Target, an archaeal phosphotyrosine protein phosphatase: MKLLFVCTANSDRSPTAEEVFKDKHETKSAGIFERSNTVLTRALIKWADKIFCMQEVHKEVALEIEPNAVDKIIVLGIEDIYSRGDPILIKELKKKVGKYLDLE
Starting binder, a nanobody: DVQLVESGGGVVQPGGSLRLSCVASGYVSSIVIIGWYRQAPGKEREKVAHIVLGSLLIYADSAKGRFTISRDESKNTVYLQMNSLRPEDTAAYYCRALSARTDRAYWGQGTLVTVSS

Co-folded model of the target and the binder:
């Protein structure tokens, strides 16, 4: 399954999620700031089977770029309080993302 | 956390032009979408033109070819240049900004545009 993870700066939350799920899935991450390592694009949105946004703002930006993506976007509600690779962040990601992957 | 003040509305004849301004203040570095909505009498508020991620310009079909959104970063100002105005463009025009810092949208007070003979 092709999974896209979206956060603000593409520094901590989304790269952590990309790493956590890459063993079993094809994963990418993106940010919504112009200076992110990977900035969110329409091509990335179309590439993904599921899009995991950390917060509502990431979903709104994705839908402004590609309105047809609404049915494949899930908002996790993970705030910008974690460093990259934080064990608490990893546990939250496995819990919140895992239930959407187990249902498929 | 973000304040928006619109200006530039007024009364203009069909075929005329207006330029709206939206001055942003506060924590403006967090804005990821900024642009214009409008609400005509008896209608729902609708998107007009937006700047996404500082560079992607998105126009509603009703605005394409007649309206131009632009930004002056040094003044934290977003403009809507409206040309070839028609009576159906009559509406209150609102500036809206989406903040990545607060995960909220902020609205200006609106500026009234009236297009009539």
């Amino acid at each position: 399954m092709k999974l896209l993870f979206v956060c603000t700066a593409n520094s901590d939350r989304s790269p952590t999620a990309e790493e956590v799920f890459k063993d079993k899935h094809e994963t990418k991450s993106a940010g919504i700031f112009e200076r992110s390592n990977t900035v969110l694009t329409r091509a990335l949105i179309k590439w993904a089977d599921k899009i995991f946004c950390m917060q509502e703002v990431h979903k709104e930006v994705a839908l402004e770029i590609e309105p047809n993506a609404v049915d494949k976007i899930i908002v996790l509600g993970i705030e910008d309080i974690y460093s990259r690779g934080d064990p608490i962040l990893i546990k939250e990601l496995k819990k919140k993302v895992g239930k959407y992957l187990d249902l498929e | 956390d973000v304040q928006l003040v619109e200006s530039g509305g007024g009364v203009v004849q069909p075929g005329g032009s207006l330029r709206l301004s939206c001055v942003a203040s506060g924590y403006v570095s967090s804005i990821v979408i900024i642009g214009w909505y409008r609400q005509a009498p008896g209608k729902e508020r609708e998107k007009v033109a937006h700047i996404v991620l500082g560079s992607l310009l998105i126009y509603a079909d009703s605005a394409k070819g007649r309206f131009t959104i632009s930004r002056d970063e040094s003044k934290n100002t977003v403009y809507l240049q409206m040309n070839s105005l028609r009576p159906e463009d009559t509406a209150a025009y609102y500036c809206r900004a989406l903040s990545a810092r607060t995960d909220r949208a902020y609205w200006g007070q609106g500026t009234l545009v009236t297009v009539s003979s």

Phosphatases of this type remove phosphate from tyrosine side chains. Both chains were numbered sequentially from the first residue shown, not by an antibody scheme. Every structure and every binding outcome below was calculated; nothing was measured at the bench.

The target site combined a greasy patch with an acidic one. Loop residues Ile32, Phe33, Val39 and Leu40 lay near helix residues Val57, Val61 and Ile65, while Glu60 and Glu64 added negative charge. Thr8, Glu34, Arg35, Arg42 and Gln55 lay around them.

In the starting model, CDR1 of the binder placed Val32 on the target's Ile32, Phe33 and Val61, and Ile33 on Glu60, Val61 and Glu64. In CDR2, Leu53 met Ile32 and Val61, Leu56 met Ile65, and His50 hydrogen-bonded to Glu64. Framework Lys47 formed a salt bridge with Glu64. In CDR3, Arg96 paired with Glu60, Leu98 covered Val57 and Glu60, Ala100 touched Phe33, and Asp103 hydrogen-bonded to the backbone of Glu56 and Val57. This design was the first reference.

### Step 1: Ile58→Leu with Leu98→Trp

With Ile58→Leu in CDR2 and Leu98→Trp in CDR3, the binder's predicted association with the target deteriorated, and the reference stayed. Ile58 had only grazed Glu64, whereas Leu98 had lain on Val57 and Glu60. The model gave no dependable placement for either new side chain. Trp may simply have been too bulky for the space Leu98 filled, but the pair was not separated.

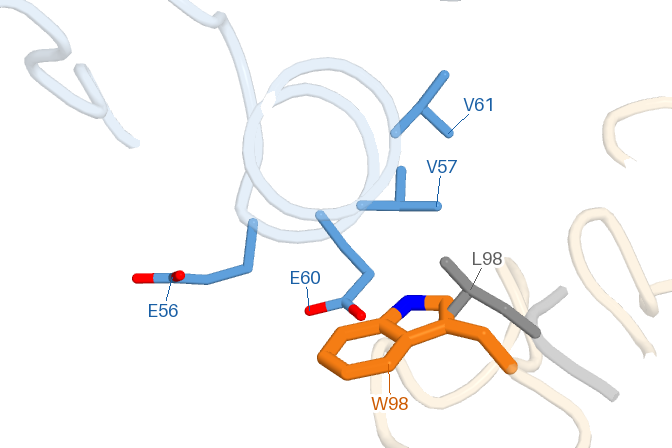
Close-up of Leu98→Trp, with the old side chain in gray, the new one in orange, and target residues Glu56, Val57, Glu60 and Val61 in blue. In every panel, a dashed line is a polar contact in that particular model; the discussion ignores those that don't recur across predictions.

### Step 2: Arg96→Ile with Asp103→Thr

Where Arg96→Ile and Asp103→Thr were made, both in CDR3, predicted affinity slipped, and the reference was kept. Arg96 had formed a salt bridge with Glu60; Asp103 had hydrogen-bonded to the backbone of Glu56 and Val57. The new contacts could not be read reliably. A likely factor was that Ile, being uncharged, could not replace the salt bridge, though the share due to Thr103 remained unknown.

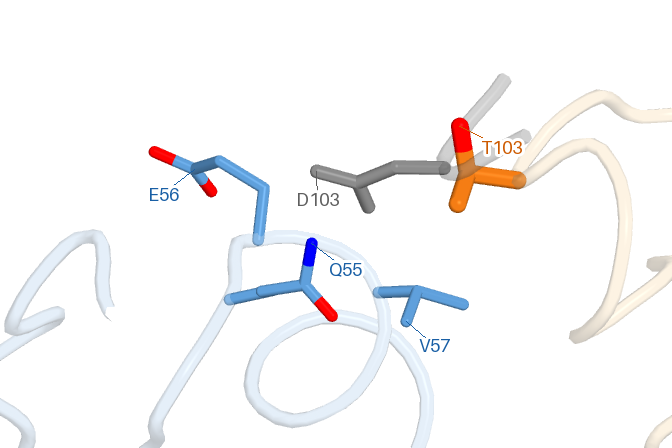
Close-up of Asp103→Thr beside target residues Gln55, Glu56 and Val57.

### Step 3: Ser55→Thr with Leu98→Tyr

Against the reference, the variant with Ser55→Thr in CDR2 and Leu98→Tyr in CDR3 lost on predicted affinity and was set aside. Ser55 had made only slight contact with Glu34, while Leu98 had covered Val57 and Glu60. Again the modelled pose was too uncertain to show what replaced them. Tyr is larger and more polar than Leu, which may have suited this greasy contact less well.

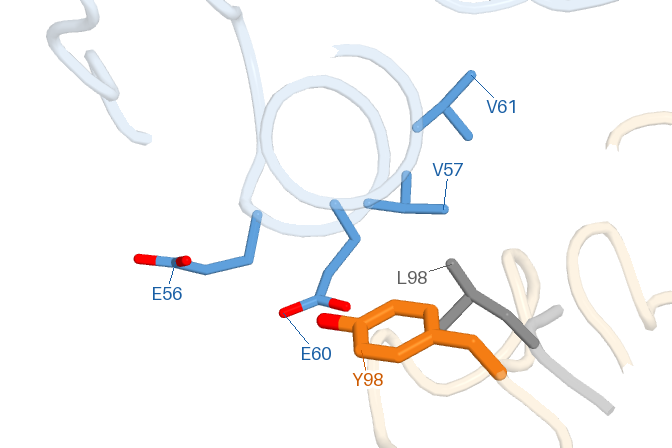
Close-up of Leu98→Tyr, with target residues Glu56, Val57, Glu60 and Val61.

### Step 4: Ala100→Tyr

Ala100→Tyr, in CDR3, left the nanobody an equally good binder by prediction, so the reference did not change. Ala100 had touched only Phe33; Tyr100 reached Thr8, Phe33 and Val57. Meanwhile, the binder's Val32 lost its contact with Phe33. The larger aromatic surface may have been offset by that loss.

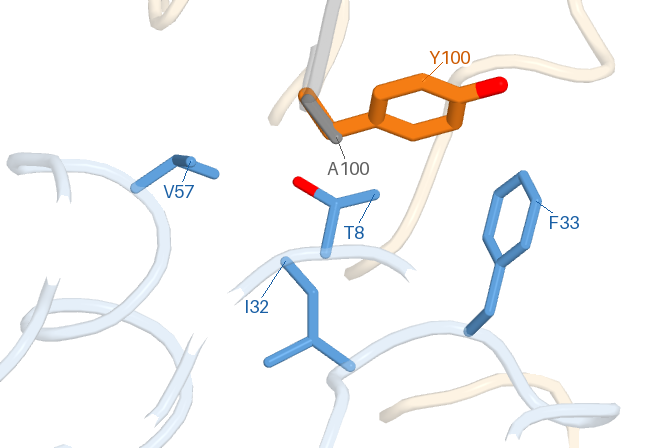
Close-up of Ala100→Tyr, with target residues Thr8, Ile32, Phe33 and Val57.

### Step 5: Ser55→Gln

The binder with Ser55→Gln, in CDR2, matched the reference in predicted binding, and the reference stayed. Ser55 had barely met Glu34, and Gln55 settled into no lasting contact with the target. With so little interaction before or after, this position probably contributed little.

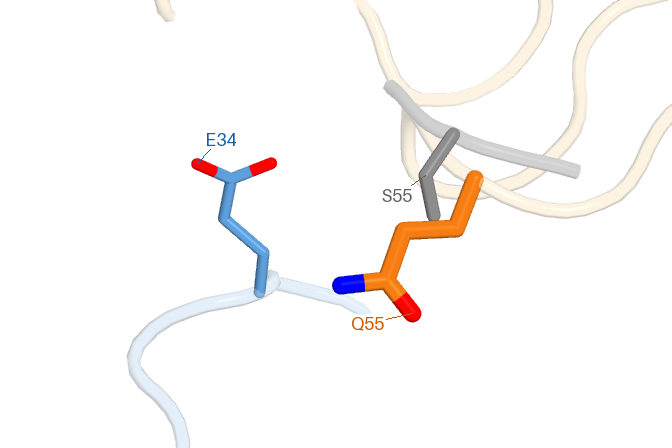
Close-up of Ser55→Gln near target residue Glu34.

### Step 6: Leu98→Ile

With Leu98→Ile, in CDR3, predicted association seemed to hold, and the reference was retained. Ile98 kept the contacts of Leu98, lying on Val57 and Glu60. The two side chains are equally greasy and nearly the same size, which probably explains the even result.

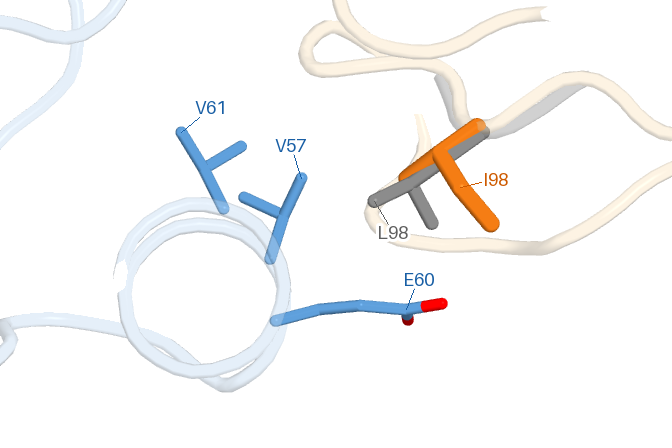
Close-up of Leu98→Ile, with target residues Val57, Glu60 and Val61.

### Step 7: Val32→Leu with Arg96→Lys

Where Val32→Leu in CDR1 and Arg96→Lys in CDR3 were made, predicted affinity fell steeply, and the reference stood. Val32 had sat against Ile32, Phe33 and Val61, and Arg96 had paired with Glu60. Leu is still greasy and Lys still positive, so neither loss of character accounts for the drop. Without a trustworthy pose, the contacts could not explain it.

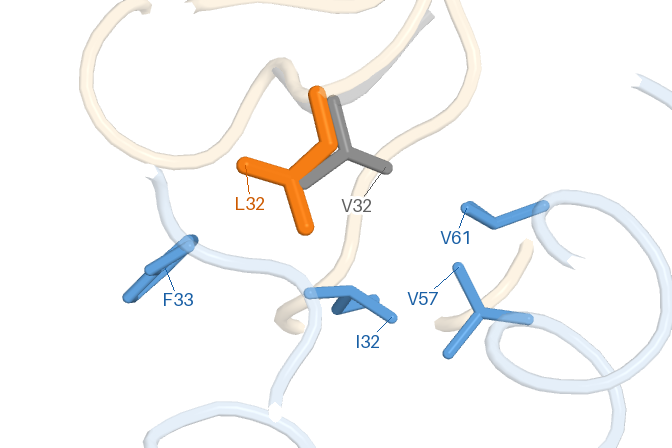
Close-up of Val32→Leu, the variant laid onto the earlier design's pose, with target residues Ile32, Phe33, Val57 and Val61.

### Step 8: Ser29→Phe with Asp103→Asn

Against the reference, the variant with Ser29→Phe in CDR1 and Asp103→Asn in CDR3 won on predicted affinity and became the new reference. Phe29 touched Phe33 only lightly, as Ser29 had. Asn103 kept Val57 but gave up the hydrogen bonds to the target backbone and the contact with Glu56. Elsewhere, Val52 gained Ile65 and Ile33 lost Glu60. Removing a negative charge beside Glu56 may have helped, but the two substitutions were not tested apart.

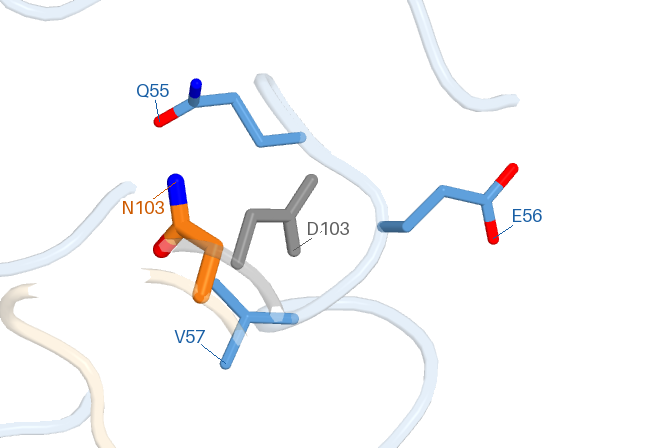
Close-up of Asp103→Asn, with target residues Gln55, Glu56 and Val57.

### Step 9: Val32→Asp

Val32→Asp, in CDR1, left the nanobody a much weaker binder by prediction, and the reference was unchanged. Val32 had been in contact with Ile32, Phe33 and Val61. No clear pose emerged for Asp32, but a negative charge is poorly suited to such greasy surroundings, which probably explains the large loss.

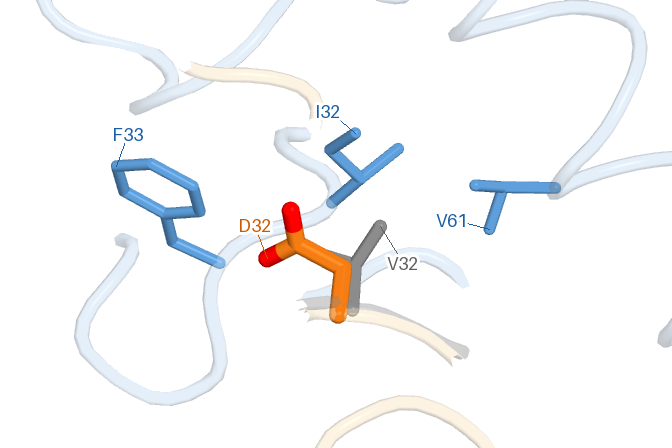
Close-up of Val32→Asp, with target residues Ile32, Phe33 and Val61.

### Step 10: Ser30→Ala with Val32→Pro

The binder with Ser30→Ala and Val32→Pro, both in CDR1, outbound the reference by prediction and replaced it. Ala30 still only brushed Phe33. Pro32 kept Ile32 and Val61 but let go of Phe33. Ile33 regained Glu60 and Leu53 added Leu40, while Ala100 lost Phe33. Both new side chains are nonpolar, which fits this greasy patch, though their separate contributions were not resolved.

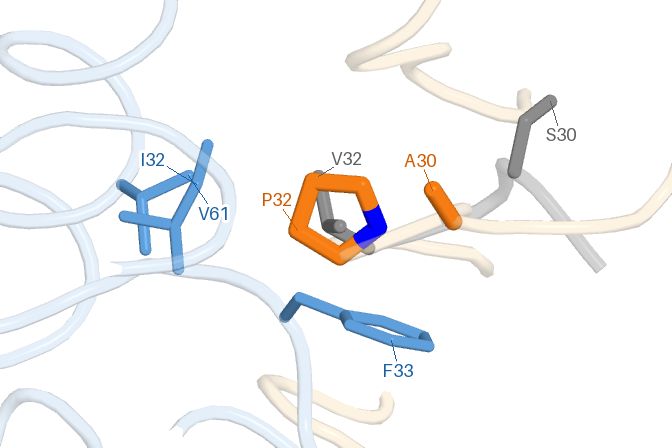
Close-up of Val32→Pro and Ser30→Ala, with target residues Ile32, Phe33 and Val61.

### Step 11: Leu53→Phe with Asn103→Gln

With Leu53→Phe in CDR2 and Asn103→Gln in CDR3, predicted association held level, and the reference was kept. Leu53 had met Ile32, Leu40 and Val61; Phe53 added Val39 and Ile65. Gln103 kept Val57 and gained a hydrogen bond to Gln55. Ala30 and Ile58 also gained contacts, with Phe33 and Glu64. However, Ile33 lost Glu60 and Val52 lost Glu64, which may have balanced the gains.

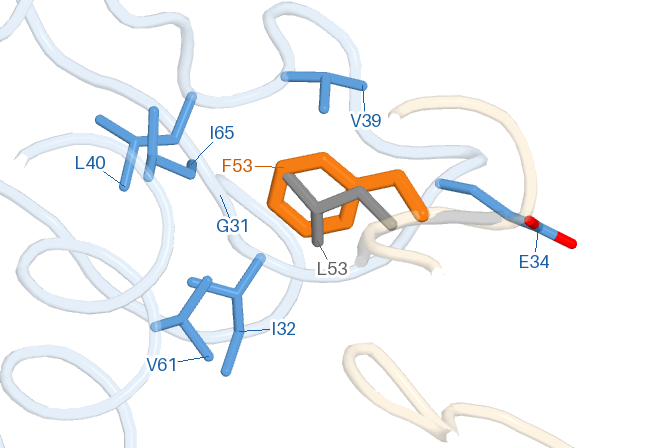
Close-up of Leu53→Phe, with target residues Gly31, Ile32, Glu34, Val39, Leu40, Val61 and Ile65.

### Step 12: Leu56→Arg with Ile58→Leu

Where Leu56→Arg and Ile58→Leu were made, both in CDR2, predicted affinity slipped, and the reference remained. Leu56 had rested on Ile65; Arg56 instead came close to Arg42. Leu58 made firmer contact with Glu64 than Ile58 had. Repulsion between the two positive charges probably contributed to the loss.

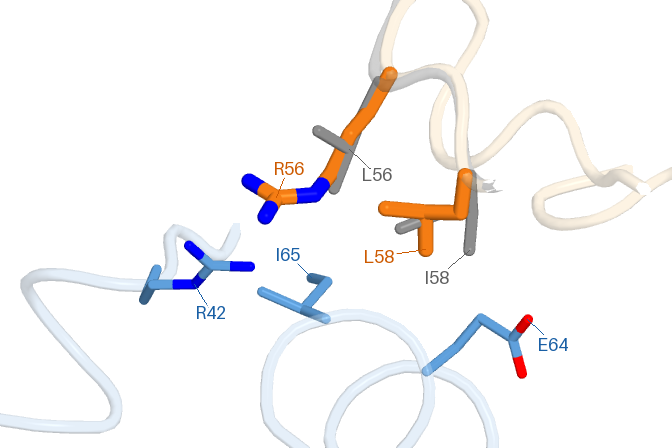
Close-up of Leu56→Arg and Ile58→Leu, with target residues Arg42, Glu64 and Ile65.

### Step 13: Ser99→Asp with Ala100→Ile

Against the reference, the variant with Ser99→Asp and Ala100→Ile, both in CDR3, lost on predicted affinity and was dropped. Ser99 had only skimmed Val57, and Asp99 found no stable partner. Ile100 strengthened the light contacts with Thr8 and Ile32, but Pro32 lost its hold on Ile32. An added negative charge near an acidic surface may have been unfavorable, though the pair leaves this open.

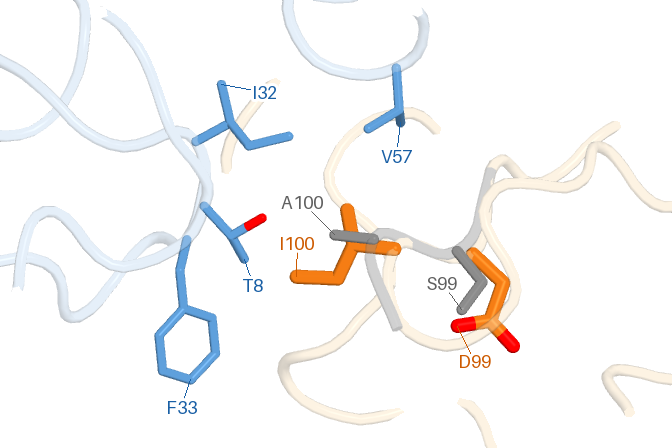
Close-up of Ala100→Ile and Ser99→Asp, with target residues Thr8, Ile32, Phe33 and Val57.

### Step 14: Val28→Ile

Val28→Ile, in CDR1, left the nanobody a stronger binder by prediction and became the reference. Val28 had no steady target contact, and Ile28 only skirted Glu34. The clearer changes were nearby and in CDR2: Phe29 gained Glu34, and Ile58 gained Glu64. As the only substitution, Ile28 earned the credit, perhaps indirectly, since its own contact was so slight.

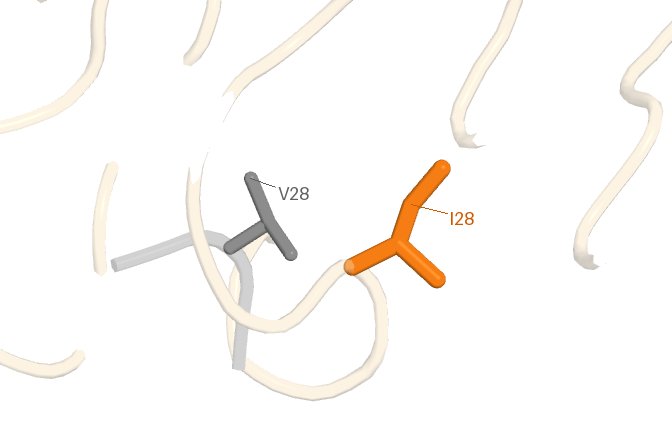
Close-up of Val28→Ile, the old binder laid onto the new pose, with no target residue close enough to be drawn.

### Step 15: Ala30→Tyr with Arg96→Lys

The binder with Ala30→Tyr in CDR1 and Arg96→Lys in CDR3 underperformed the reference by prediction, which therefore stayed. Tyr30 kept Phe33 and added Thr8. Lys96, however, barely reached Glu60, where Arg96 had formed a salt bridge. Phe29 also lost Glu34 and Arg35, and Ile33 lost Glu60. The missing salt bridge probably mattered, although Tyr30 may have shared in the loss.

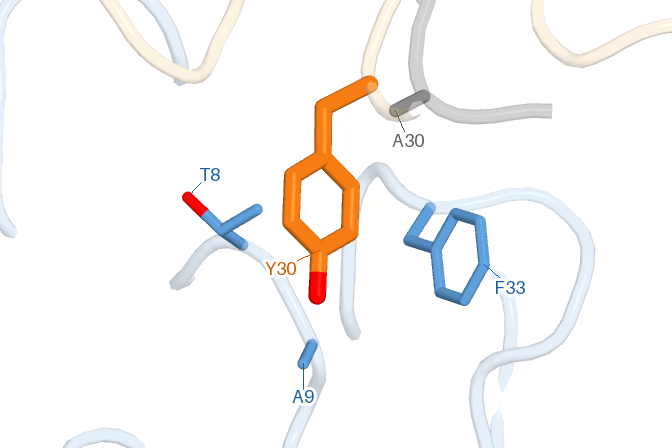
Close-up of Ala30→Tyr, with target residues Thr8, Ala9 and Phe33.

### Step 16: Arg96→Pro with Ala100→Phe

With Arg96→Pro and Ala100→Phe, both in CDR3, predicted association deteriorated sharply, and the reference was unchanged. Pro96 had no lasting contact in place of the salt bridge to Glu60. Phe100 kept Ile32 and added Val57, and Tyr27 gained a hydrogen bond to Arg35. Against this, Ile33 and Leu98 lost Glu60, and Val52 lost Glu64. Loss of the positive charge facing Glu60 was a likely contributor.

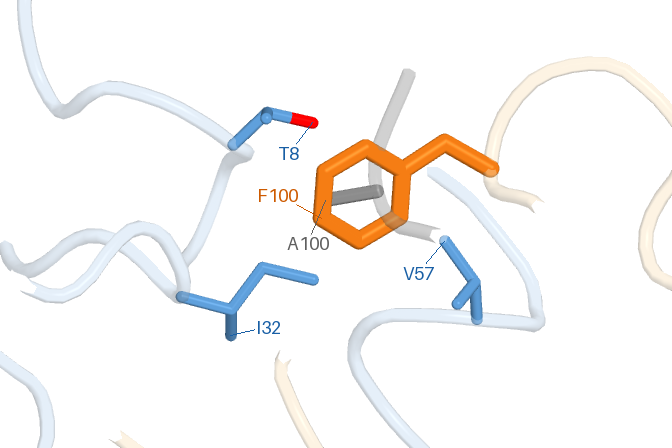
Close-up of Ala100→Phe, with target residues Thr8, Ile32 and Val57.

### Step 17: Ile33→Asn with Val52→Lys

Where Ile33→Asn in CDR1 and Val52→Lys in CDR2 were made, predicted affinity dropped heavily, and the reference stood. Ile33 had covered Glu60, Val61 and Glu64; Val52 had met Glu64 and Ile65. The replacements could not be placed with confidence. Both are more polar, which probably suited the contacts with Val61 and Ile65 poorly.

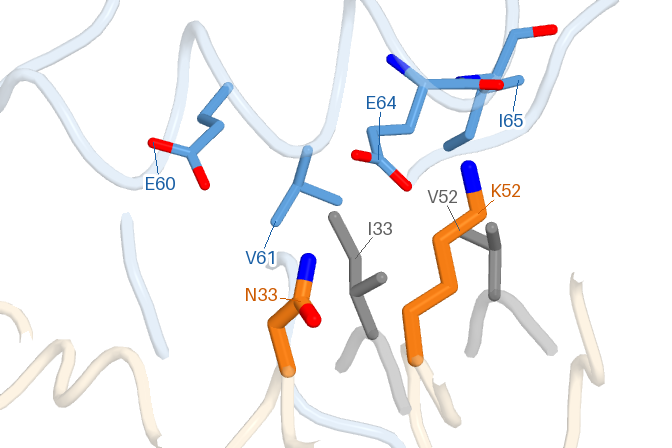
Close-up of Val52→Lys and Ile33→Asn, with target residues Glu60, Val61, Glu64 and Ile65.

### Where the design ended

The best design was the one from step 14, carrying Val28→Ile, Ser29→Phe, Ser30→Ala, Val32→Pro and Asp103→Asn. It was predicted to bind far better than the start, with moderate confidence in its modelled interface.

Final binder: DVQLVESGGGVVQPGGSLRLSCVASGYIFAIPIIGWYRQAPGKEREKVAHIVLGSLLIYADSAKGRFTISRDESKNTVYLQMNSLRPEDTAAYYCRALSARTNRAYWGQGTLVTVSS

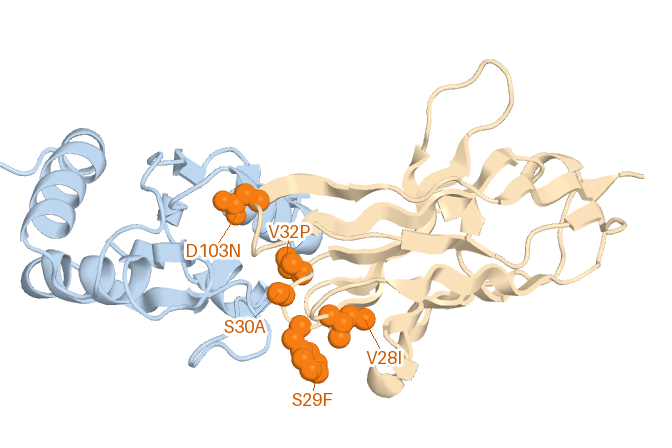
The whole final complex, with the target in pale blue, the binder in pale orange, and the side chains that differ from the start as orange spheres.

### What this target wants from a binder

The predictions favor a greasy center with well-placed positive charge. At position 32, they favor a compact nonpolar side chain: Pro was part of a gain, whereas Asp alone was heavily penalized. Positions 33 and 52 appear to want nonpolar side chains against Val61 and Ile65, though their polar replacements were tested only together. Leu53 and Leu56 also serve the greasy surface. Phe53 was tolerated alongside Gln103, while Arg56, near Arg42, is best avoided.

Position 98 favors Leu or Ile; Trp and Tyr appeared only in losing pairs. Arg96 looks valuable opposite Glu60, since Ile, Lys and Pro all accompanied losses, but none was tried alone. Lys47 and His50, both facing Glu64, were never varied.

Enlarging position 100 brought no predicted gain: Tyr was neutral, and Ile and Phe came in losing pairs. At position 103, Asn or Gln looks suitable near Gln55 and Val57. In CDR1, Ile28 has the clearest individual support, while Phe29 and Ala30 were favored only as parts of pairs. Position 55 seems to matter little.